Mutating a minibinder against an Andreprevotia cyclic nucleotide-binding domain-containing protein

The target is a cyclic nucleotide-binding domain-containing protein from Andreprevotia.

Target sequence: MLSDALLHRLRNGVALLHDFSDDDVREFVGHCSAQNRSAGERIIAEGEHGRAMYIVLAGTLRVLNTAVYPPVQLAELAAGDTFGELALLDFGARSACVDTLTEVRLLEFDRSQLVRIPLLQTKLYHNLALMLAERLRETNALVGMLAAGTRGGGMHASQTDAQAKRQMLNRH

Starting binder sequence: SGEMRRYREAVIERLRAYFEKHRKDFEEVEGKEFIDGLAAGLFSALETADDEKFDAVAQVFLQVFGRILAEYERRKAQ

Computed backbone of the complex, before any changes:
């Protein structure tokens, strides 16, 4: 059940849902699983292959890099934030842990649900591409090399691919 | 400007040709419905992105489909 106030918060506070109409948000949420989680719970484990992304409705979480010792907190998440969205693109194993700091309410969206909302899939990937592009803002060398390299330009693409991978991973 | 528009059109045309060349390879990995929706979203982003963001959106496109193509090649090598 989705109140008008929650609809407004999702439409205006969640970048992935940019330009969704009220009906779009209702349809998307109808394919999510609402969850309550206790404080101190691990929602995403680094290294796992998850297929779900999450929207925080209430409470706070932390993003933690556990590949180093001592572990490093990369971010804190609160209502309106999303995490795990790279799973929509199947970008491999999770790059960080996400743990609850308080009791939280989440919307979980499993990638498998995309087939049930084909009209929204285009909007979701459009928004996700723009979000990732914002993270990947390096100088414009990769695109210039592609436009010039009709015959097999991989020379600087691999360099900018490494930069893009690091930038996308910093998100989570 | 007219130069920027021609640049963007040229890049989009090349990305579309690349996508169509490998469409069936992509569909082998992820299925037609997923590939169609993913492509529609990424081309929509390319067509509407601000000039400042365009290069980064193209990079996202290449990384997304490049990873799918690499998975196709990995499966084929087995």
């Amino acid at each position: 059940m989705l109140s008008d106030a929650l609809l407004h918060r999702l439409r205006n506070g969640v970048a992935l849902l940019h330009d969704f109409s009220d009906d779009d948000v209702r349809e998307f949420v109808g394919h999510c699983s609402a969850q309550n989680r206790s404080a101190g719970e691990r929602i995403i484990a680094e290294g796992e292959h998850g297929r779900a992304m999450y929207i925080v409705l209430a409470g706070t979480l932390r993003v933690l890099n556990t590949a180093v010792y001592p572990p490093v907190q990369l971010a804190e998440l609160a209502a309106g934030d999303t995490f795990g969205e790279l799973a929509l693109l199947d970008f491999g194993a999770r790059s960080a842990c996400v743990d609850t700091l308080t009791e939280v309410r989440l919307l979980e969206f499993d990638r498998s649900q995309l087939v049930r909302i084909p009209l929204l899939q285009t909007k979701l990937y459009h928004n996700l591409a723009l979000m990732l592009a914002e993270r990947l803002r390096e100088t414009n060398a990769l695109v210039g090399m592609l436009a010039a390299g009709t015959r097999g330009g991989g020379m600087h693409a691999s360099q900018t691919d490494a930069q893009a991978k690091r930038q996308m991973l910093n998100r989570h | 400007s007219g130069e920027m528009r021609r640049y963007r059109e040229a890049v989009i045309e090349r990305l579309r040709a690349y996508f169509e060349k490998h469409r069936k390879d992509f569909e082998e990995v992820e299925g037609k419905e997923f590939i169609d929706g993913l492509a529609a979203g990424l081309f929509s982003a390319l067509e509407t992105a601000d000039d400042e963001k365009f290069d980064a959106v193209a990079q996202v496109f290449l990384q997304v489909f490049g990873r799918i193509l690499a998975e196709y090649e990995r499966r084929k090598a087995q």

All structures and binding outcomes here are computed predictions, and none has been measured.

What happens with V57->M, on the binder's third helix, where the valine rests against target A133?

The model predicts a large loss, so the starting design remains the baseline. Methionine reaches target A129 and L130 as well as A133, but the binder shifts, and its A40, L42 and S44 lose their packing against target T122, A129 and H126, respectively. The longer side chain probably pries the second helix out of position.

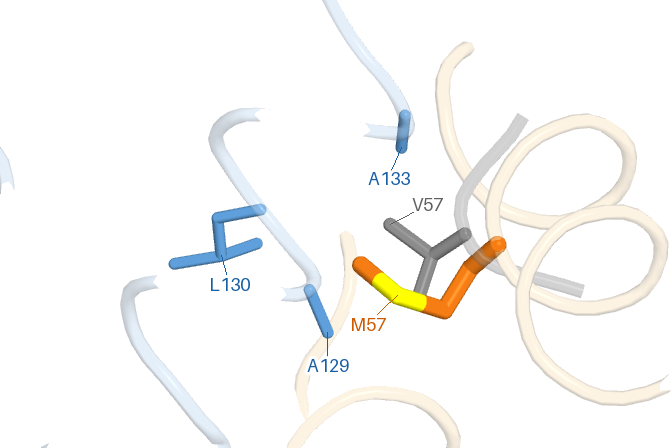
V57->M beside target A129, L130 and A133, with the old side chain in gray, the new one in orange and target residues in blue. These views use one predicted model apiece and draw its polar contacts as dashes; the text counts only contacts that most of the models share.

How do E33->R and A45->V fare together on the second helix? Binder E33 grazes target V115 and Q121, while A45 sits against target H126 and L130 and makes a backbone hydrogen bond to H126.

The pair is computed to be very unfavorable and is dropped. The model cannot place this binder reliably. Branched valine may crowd a spot that suits alanine, but the charge reversal could also be responsible.

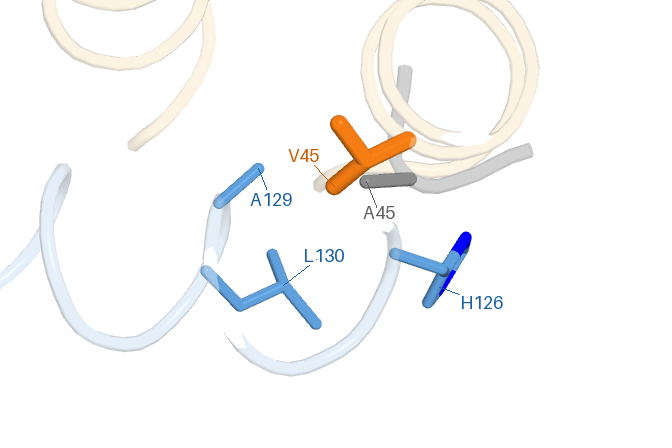
A45->V with target H126, A129 and L130.

Binder V60, on the third helix, lies against target L132 and A133. What does V60->K do?

It makes the design far less likely to bind, by the model, and valine stays. No dependable bound arrangement emerges. The likely problem is burying a long, charged side chain against nonpolar residues that cannot replace the water it gives up.

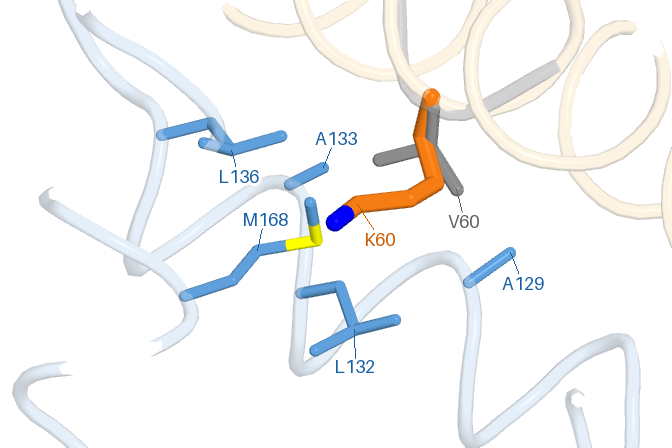
V60->K laid onto the earlier design's pose, with target A129, L132, A133, L136 and M168.

What follows from L15->M, at a position in the binder's first helix with no consistent target contact?

This is a predicted gain, and M15 joins the baseline. Methionine makes no lasting contact either, although the binder settles differently on the target. The contacts do not explain the gain, which may come from altered packing among the binder's own helices.

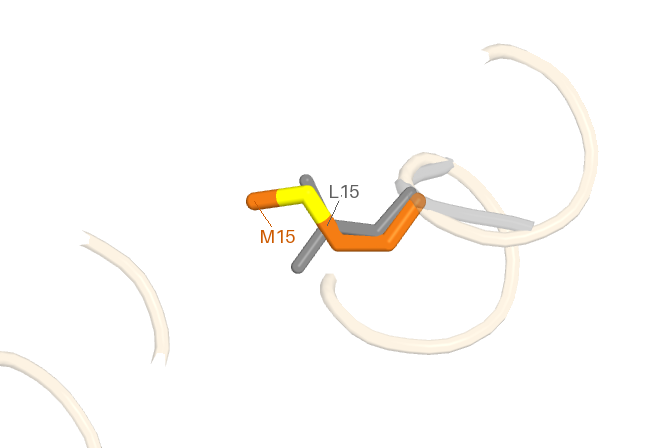
L15->M with the old binder laid onto the new pose and no target residue close enough to draw.

Binder G41, on the second helix, lightly brushes target T122, Y125 and H126. How does G41->L turn out?

Leucine is predicted to diminish binding sharply and is not kept. The model finds no convincing placement for the variant. Glycine has only a hydrogen for a side chain and probably lets the binder and target helices approach closely, leaving too little room for leucine.

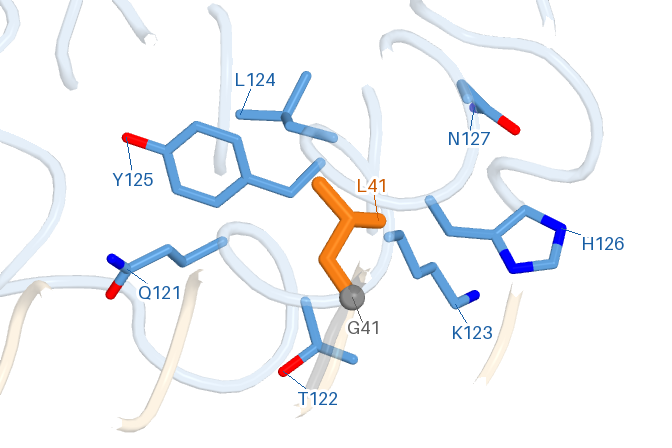
G41->L laid onto the earlier design's pose, with target residues Q121 through N127.

What is the effect of Q59->E on the binder's third helix, where glutamine leans on target L136?

The mutation is computed to be favorable, so the baseline now carries M15 and E59. Glutamate still meets L136, and the binder repositions. Its shape resembles glutamine's, so the negative charge may matter, perhaps through attraction to nearby target K165 and R171, though no salt bridge appears at this position.

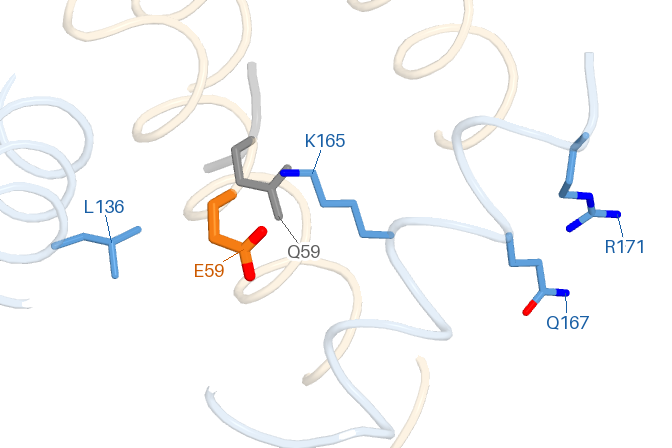
Q59->E with target L136, K165, Q167 and R171.

Binder G37, on the second helix, only skims target Q121, T122 and Y125. What comes of G37->F?

A large predicted loss follows, and the baseline is unchanged. The complex cannot be modelled with confidence. A plausible reading is that this binder, as it sits, cannot accommodate a bulky ring so close to the target helix.

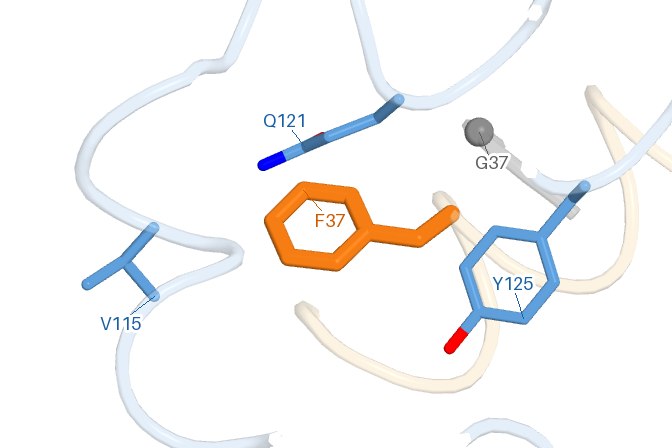
G37->F with target V115, Q121 and Y125.

How does R67->N compare with the baseline, in which this third-helix arginine just reaches target D90?

Predicted binding is about the same, and R67 stays. Asparagine settles against target F91. The arginine's charge apparently contributes little despite the neighboring aspartate, or else the new contact makes up for it.

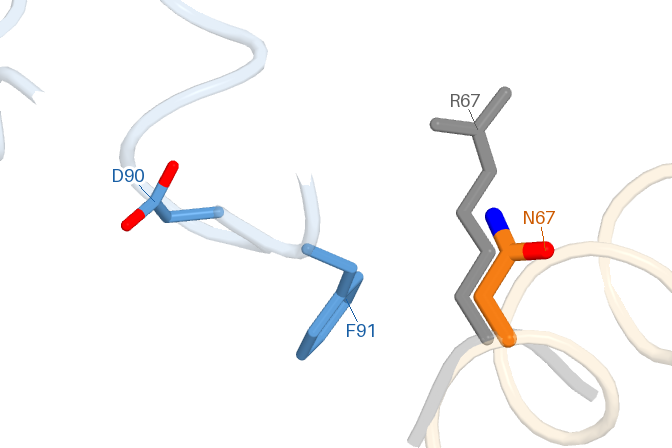
R67->N with target D90 and F91.

Binder A17, on the first helix, has no regular contact with the target. What does A17->V bring?

The mutation is computed to be neutral and is not carried forward. Valine also stays clear of the target, so its extra nonpolar bulk presumably finds nothing there to engage.

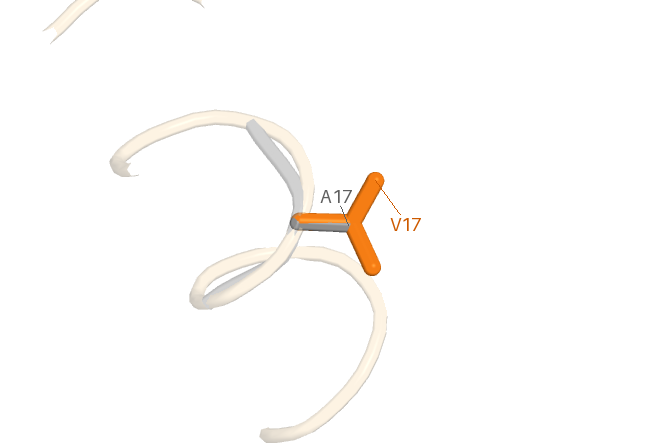
A17->V with the old binder laid onto the new pose and no target residue near enough to show.

What happens when binder V57, still resting against target A133, undergoes V57->A?

By the model, the variant is much less likely to bind, and V57 remains. Alanine hardly reaches A133, and the binder moves. Its T48 now meets target H126 and its K53 forms a salt bridge with target E134, but binder A45, A56 and V60 lose their packing against target H126, R137 and A133, respectively. With both methionine and alanine faring badly, valine seems to be a spacer of suitable size.

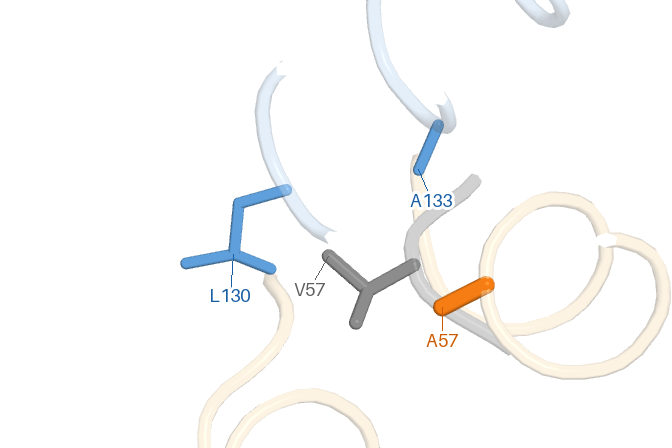
V57->A with target L130 and A133.

Binder E71, toward the end of the third helix, makes no persistent target contact. How does E71->Q fare?

The model sees essentially no change in binding, and the baseline keeps E71. Glutamine makes glancing contact with target D90. Removing a negative charge here probably matters little because the position lies at the fringe of the interface.

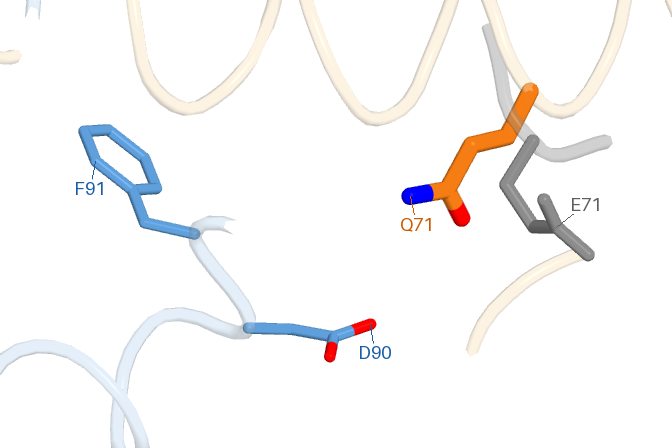
E71->Q with target D90 and F91.

What does F34->Y do on the binder's second helix? The phenylalanine lies against target R111 and Y125, and its backbone hydrogen-bonds to target Q121.

The design is about as likely to bind as before, by the model, so F34 stays. Tyrosine keeps those contacts and adds hydrogen bonds to target R111, Y125 and the backbone of L88, while binder L62 picks up target L169. The new bonds may only repay the cost of taking the hydroxyl out of water.

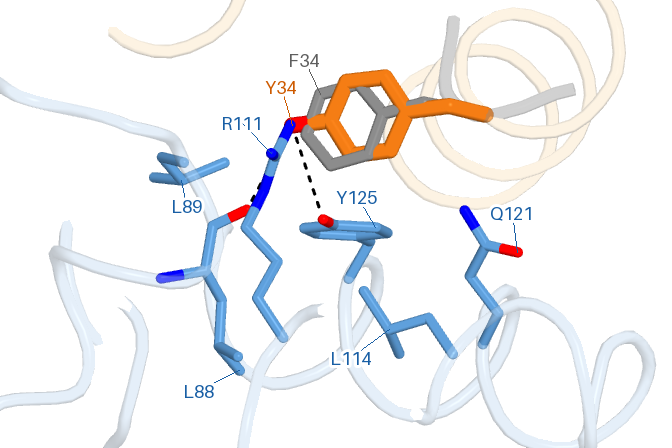
F34->Y with target L88, L89, R111, L114, Q121 and Y125.

What results from combining K21->Q with A40->T? Binder K21, on the first helix, has no stable target contact, and A40, on the second, sits against target T122.

Together they are predicted to diminish binding greatly, and neither is kept. Q21 remains away from the target and T40 still touches T122, but the binder is displaced. Threonine's branch may fit poorly in a close contact, although this trial cannot separate the two mutations.

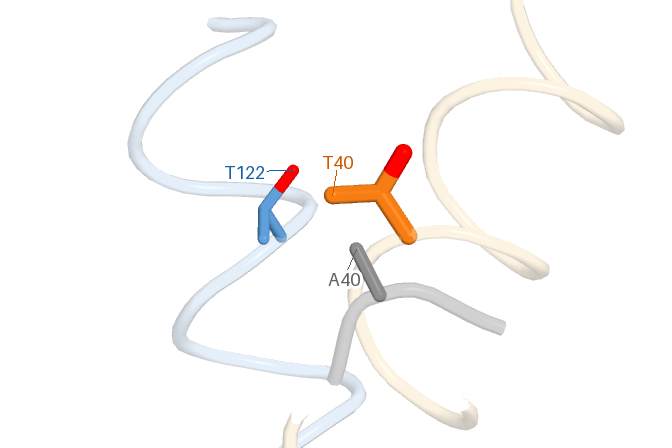
A40->T with target T122.

Binder F34 contacts target R111 and Y125, and binder E59 contacts target L136. How do F34->L and E59->I perform together?

The result is a predicted loss, leaving the baseline as it is. The binder shifts, with leucine keeping Y125 but losing R111, and isoleucine still on L136. Leucine may fill the ring's space less well, or removing the charge at position 59 may undo the earlier gain. Either or both could contribute.

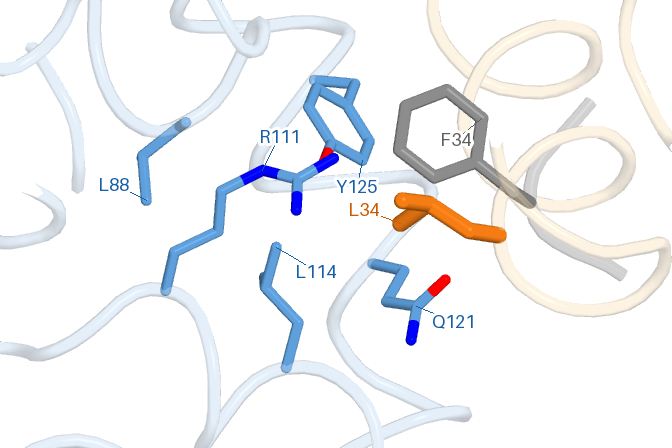
F34->L with target L88, R111, L114, Q121 and Y125.

What about R67->Q, replacing the binder arginine that faintly touches target D90?

Computed binding holds roughly level, and arginine is retained. Glutamine brushes target D90 and F91. Since asparagine is also neutral, this position seems to accept polar side chains of different lengths without needing a positive charge.

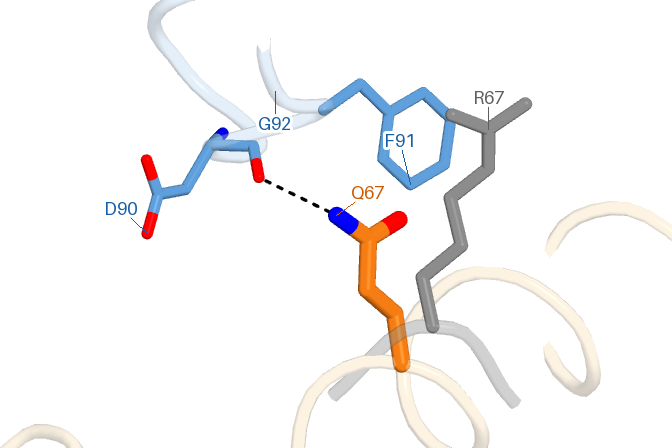
R67->Q with target D90, F91 and G92.

What happens when E30->R accompanies G37->F? Binder E30, on the first helix, forms a salt bridge with target R111, while G37 makes only light contact with target Q121, T122 and Y125.

The pair is predicted to boost binding, and both mutations enter the baseline. R30 lies against target D90 and forms a salt bridge with it. The binder shifts, its F37 nestles against target P118, Q121 and Y125, and its L42 gains contact with Y125. Because G37->F alone is a large predicted loss on the same baseline, the ring's effect depends on position 30. Switching salt-bridge partners may favor a placement with room for it, but E30->R is never tried alone, so the gain cannot be assigned to either mutation.

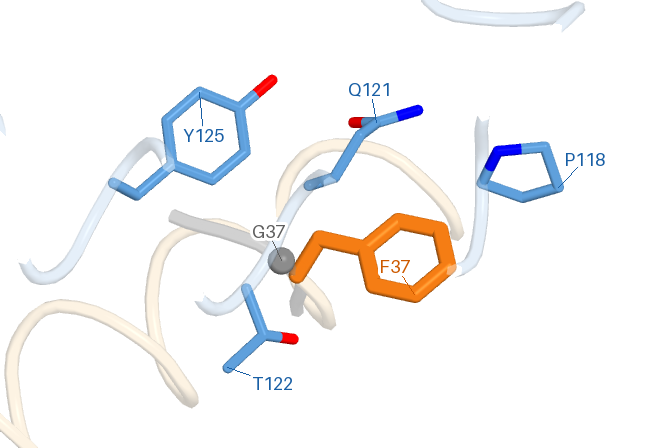
G37->F with target P118, Q121, T122 and Y125.

The best design overall carries L15->M, E30->R, G37->F and Q59->E. By the model, it is far more likely to bind than the starting design, and its interface is predicted with confidence.

Final binder sequence: SGEMRRYREAVIERMRAYFEKHRKDFEEVRGKEFIDFLAAGLFSALETADDEKFDAVAEVFLQVFGRILAEYERRKAQ

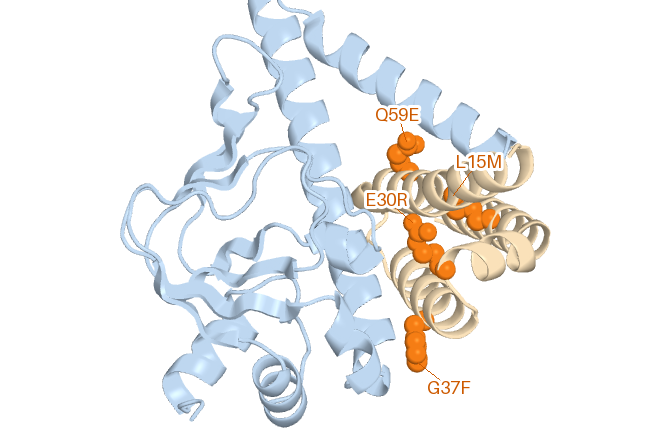
The whole final complex, with the target in pale blue, the binder in pale orange and the side chains that differ from the start as orange spheres.

The predictions favor a binder that lays a closely fitted, mostly nonpolar face along the target's helical stretch from P118 to R137. Binder F34, F37, L38 and L42 gather around target Y125, with phenylalanine and tyrosine about equal at position 34. Small binder residues A40, S44 and A45 cover target T122, H126 and L130, with hydrogen bonds to H126. Binder A56, V57 and V60 surround target A133, and V64 and I68 meet F91 in the target's loop.

Around that core, the predictions favor glutamate at binder position 59 and arginine at 30, facing target D90, in combination with phenylalanine at 37. Binder D55 adds a salt bridge to target R166, and methionine at 15 appears to help indirectly. Binder positions 17, 67 and 71 tolerate the mutations tried without a predicted gain.

The changes to avoid, by the model, are leucine at binder position 41, lysine at 60, methionine or alanine at 57, and phenylalanine at 37 without arginine at 30. Branched replacements for A40 and A45, leucine at 34 and isoleucine at 59 also call for caution, though each is seen only alongside another mutation.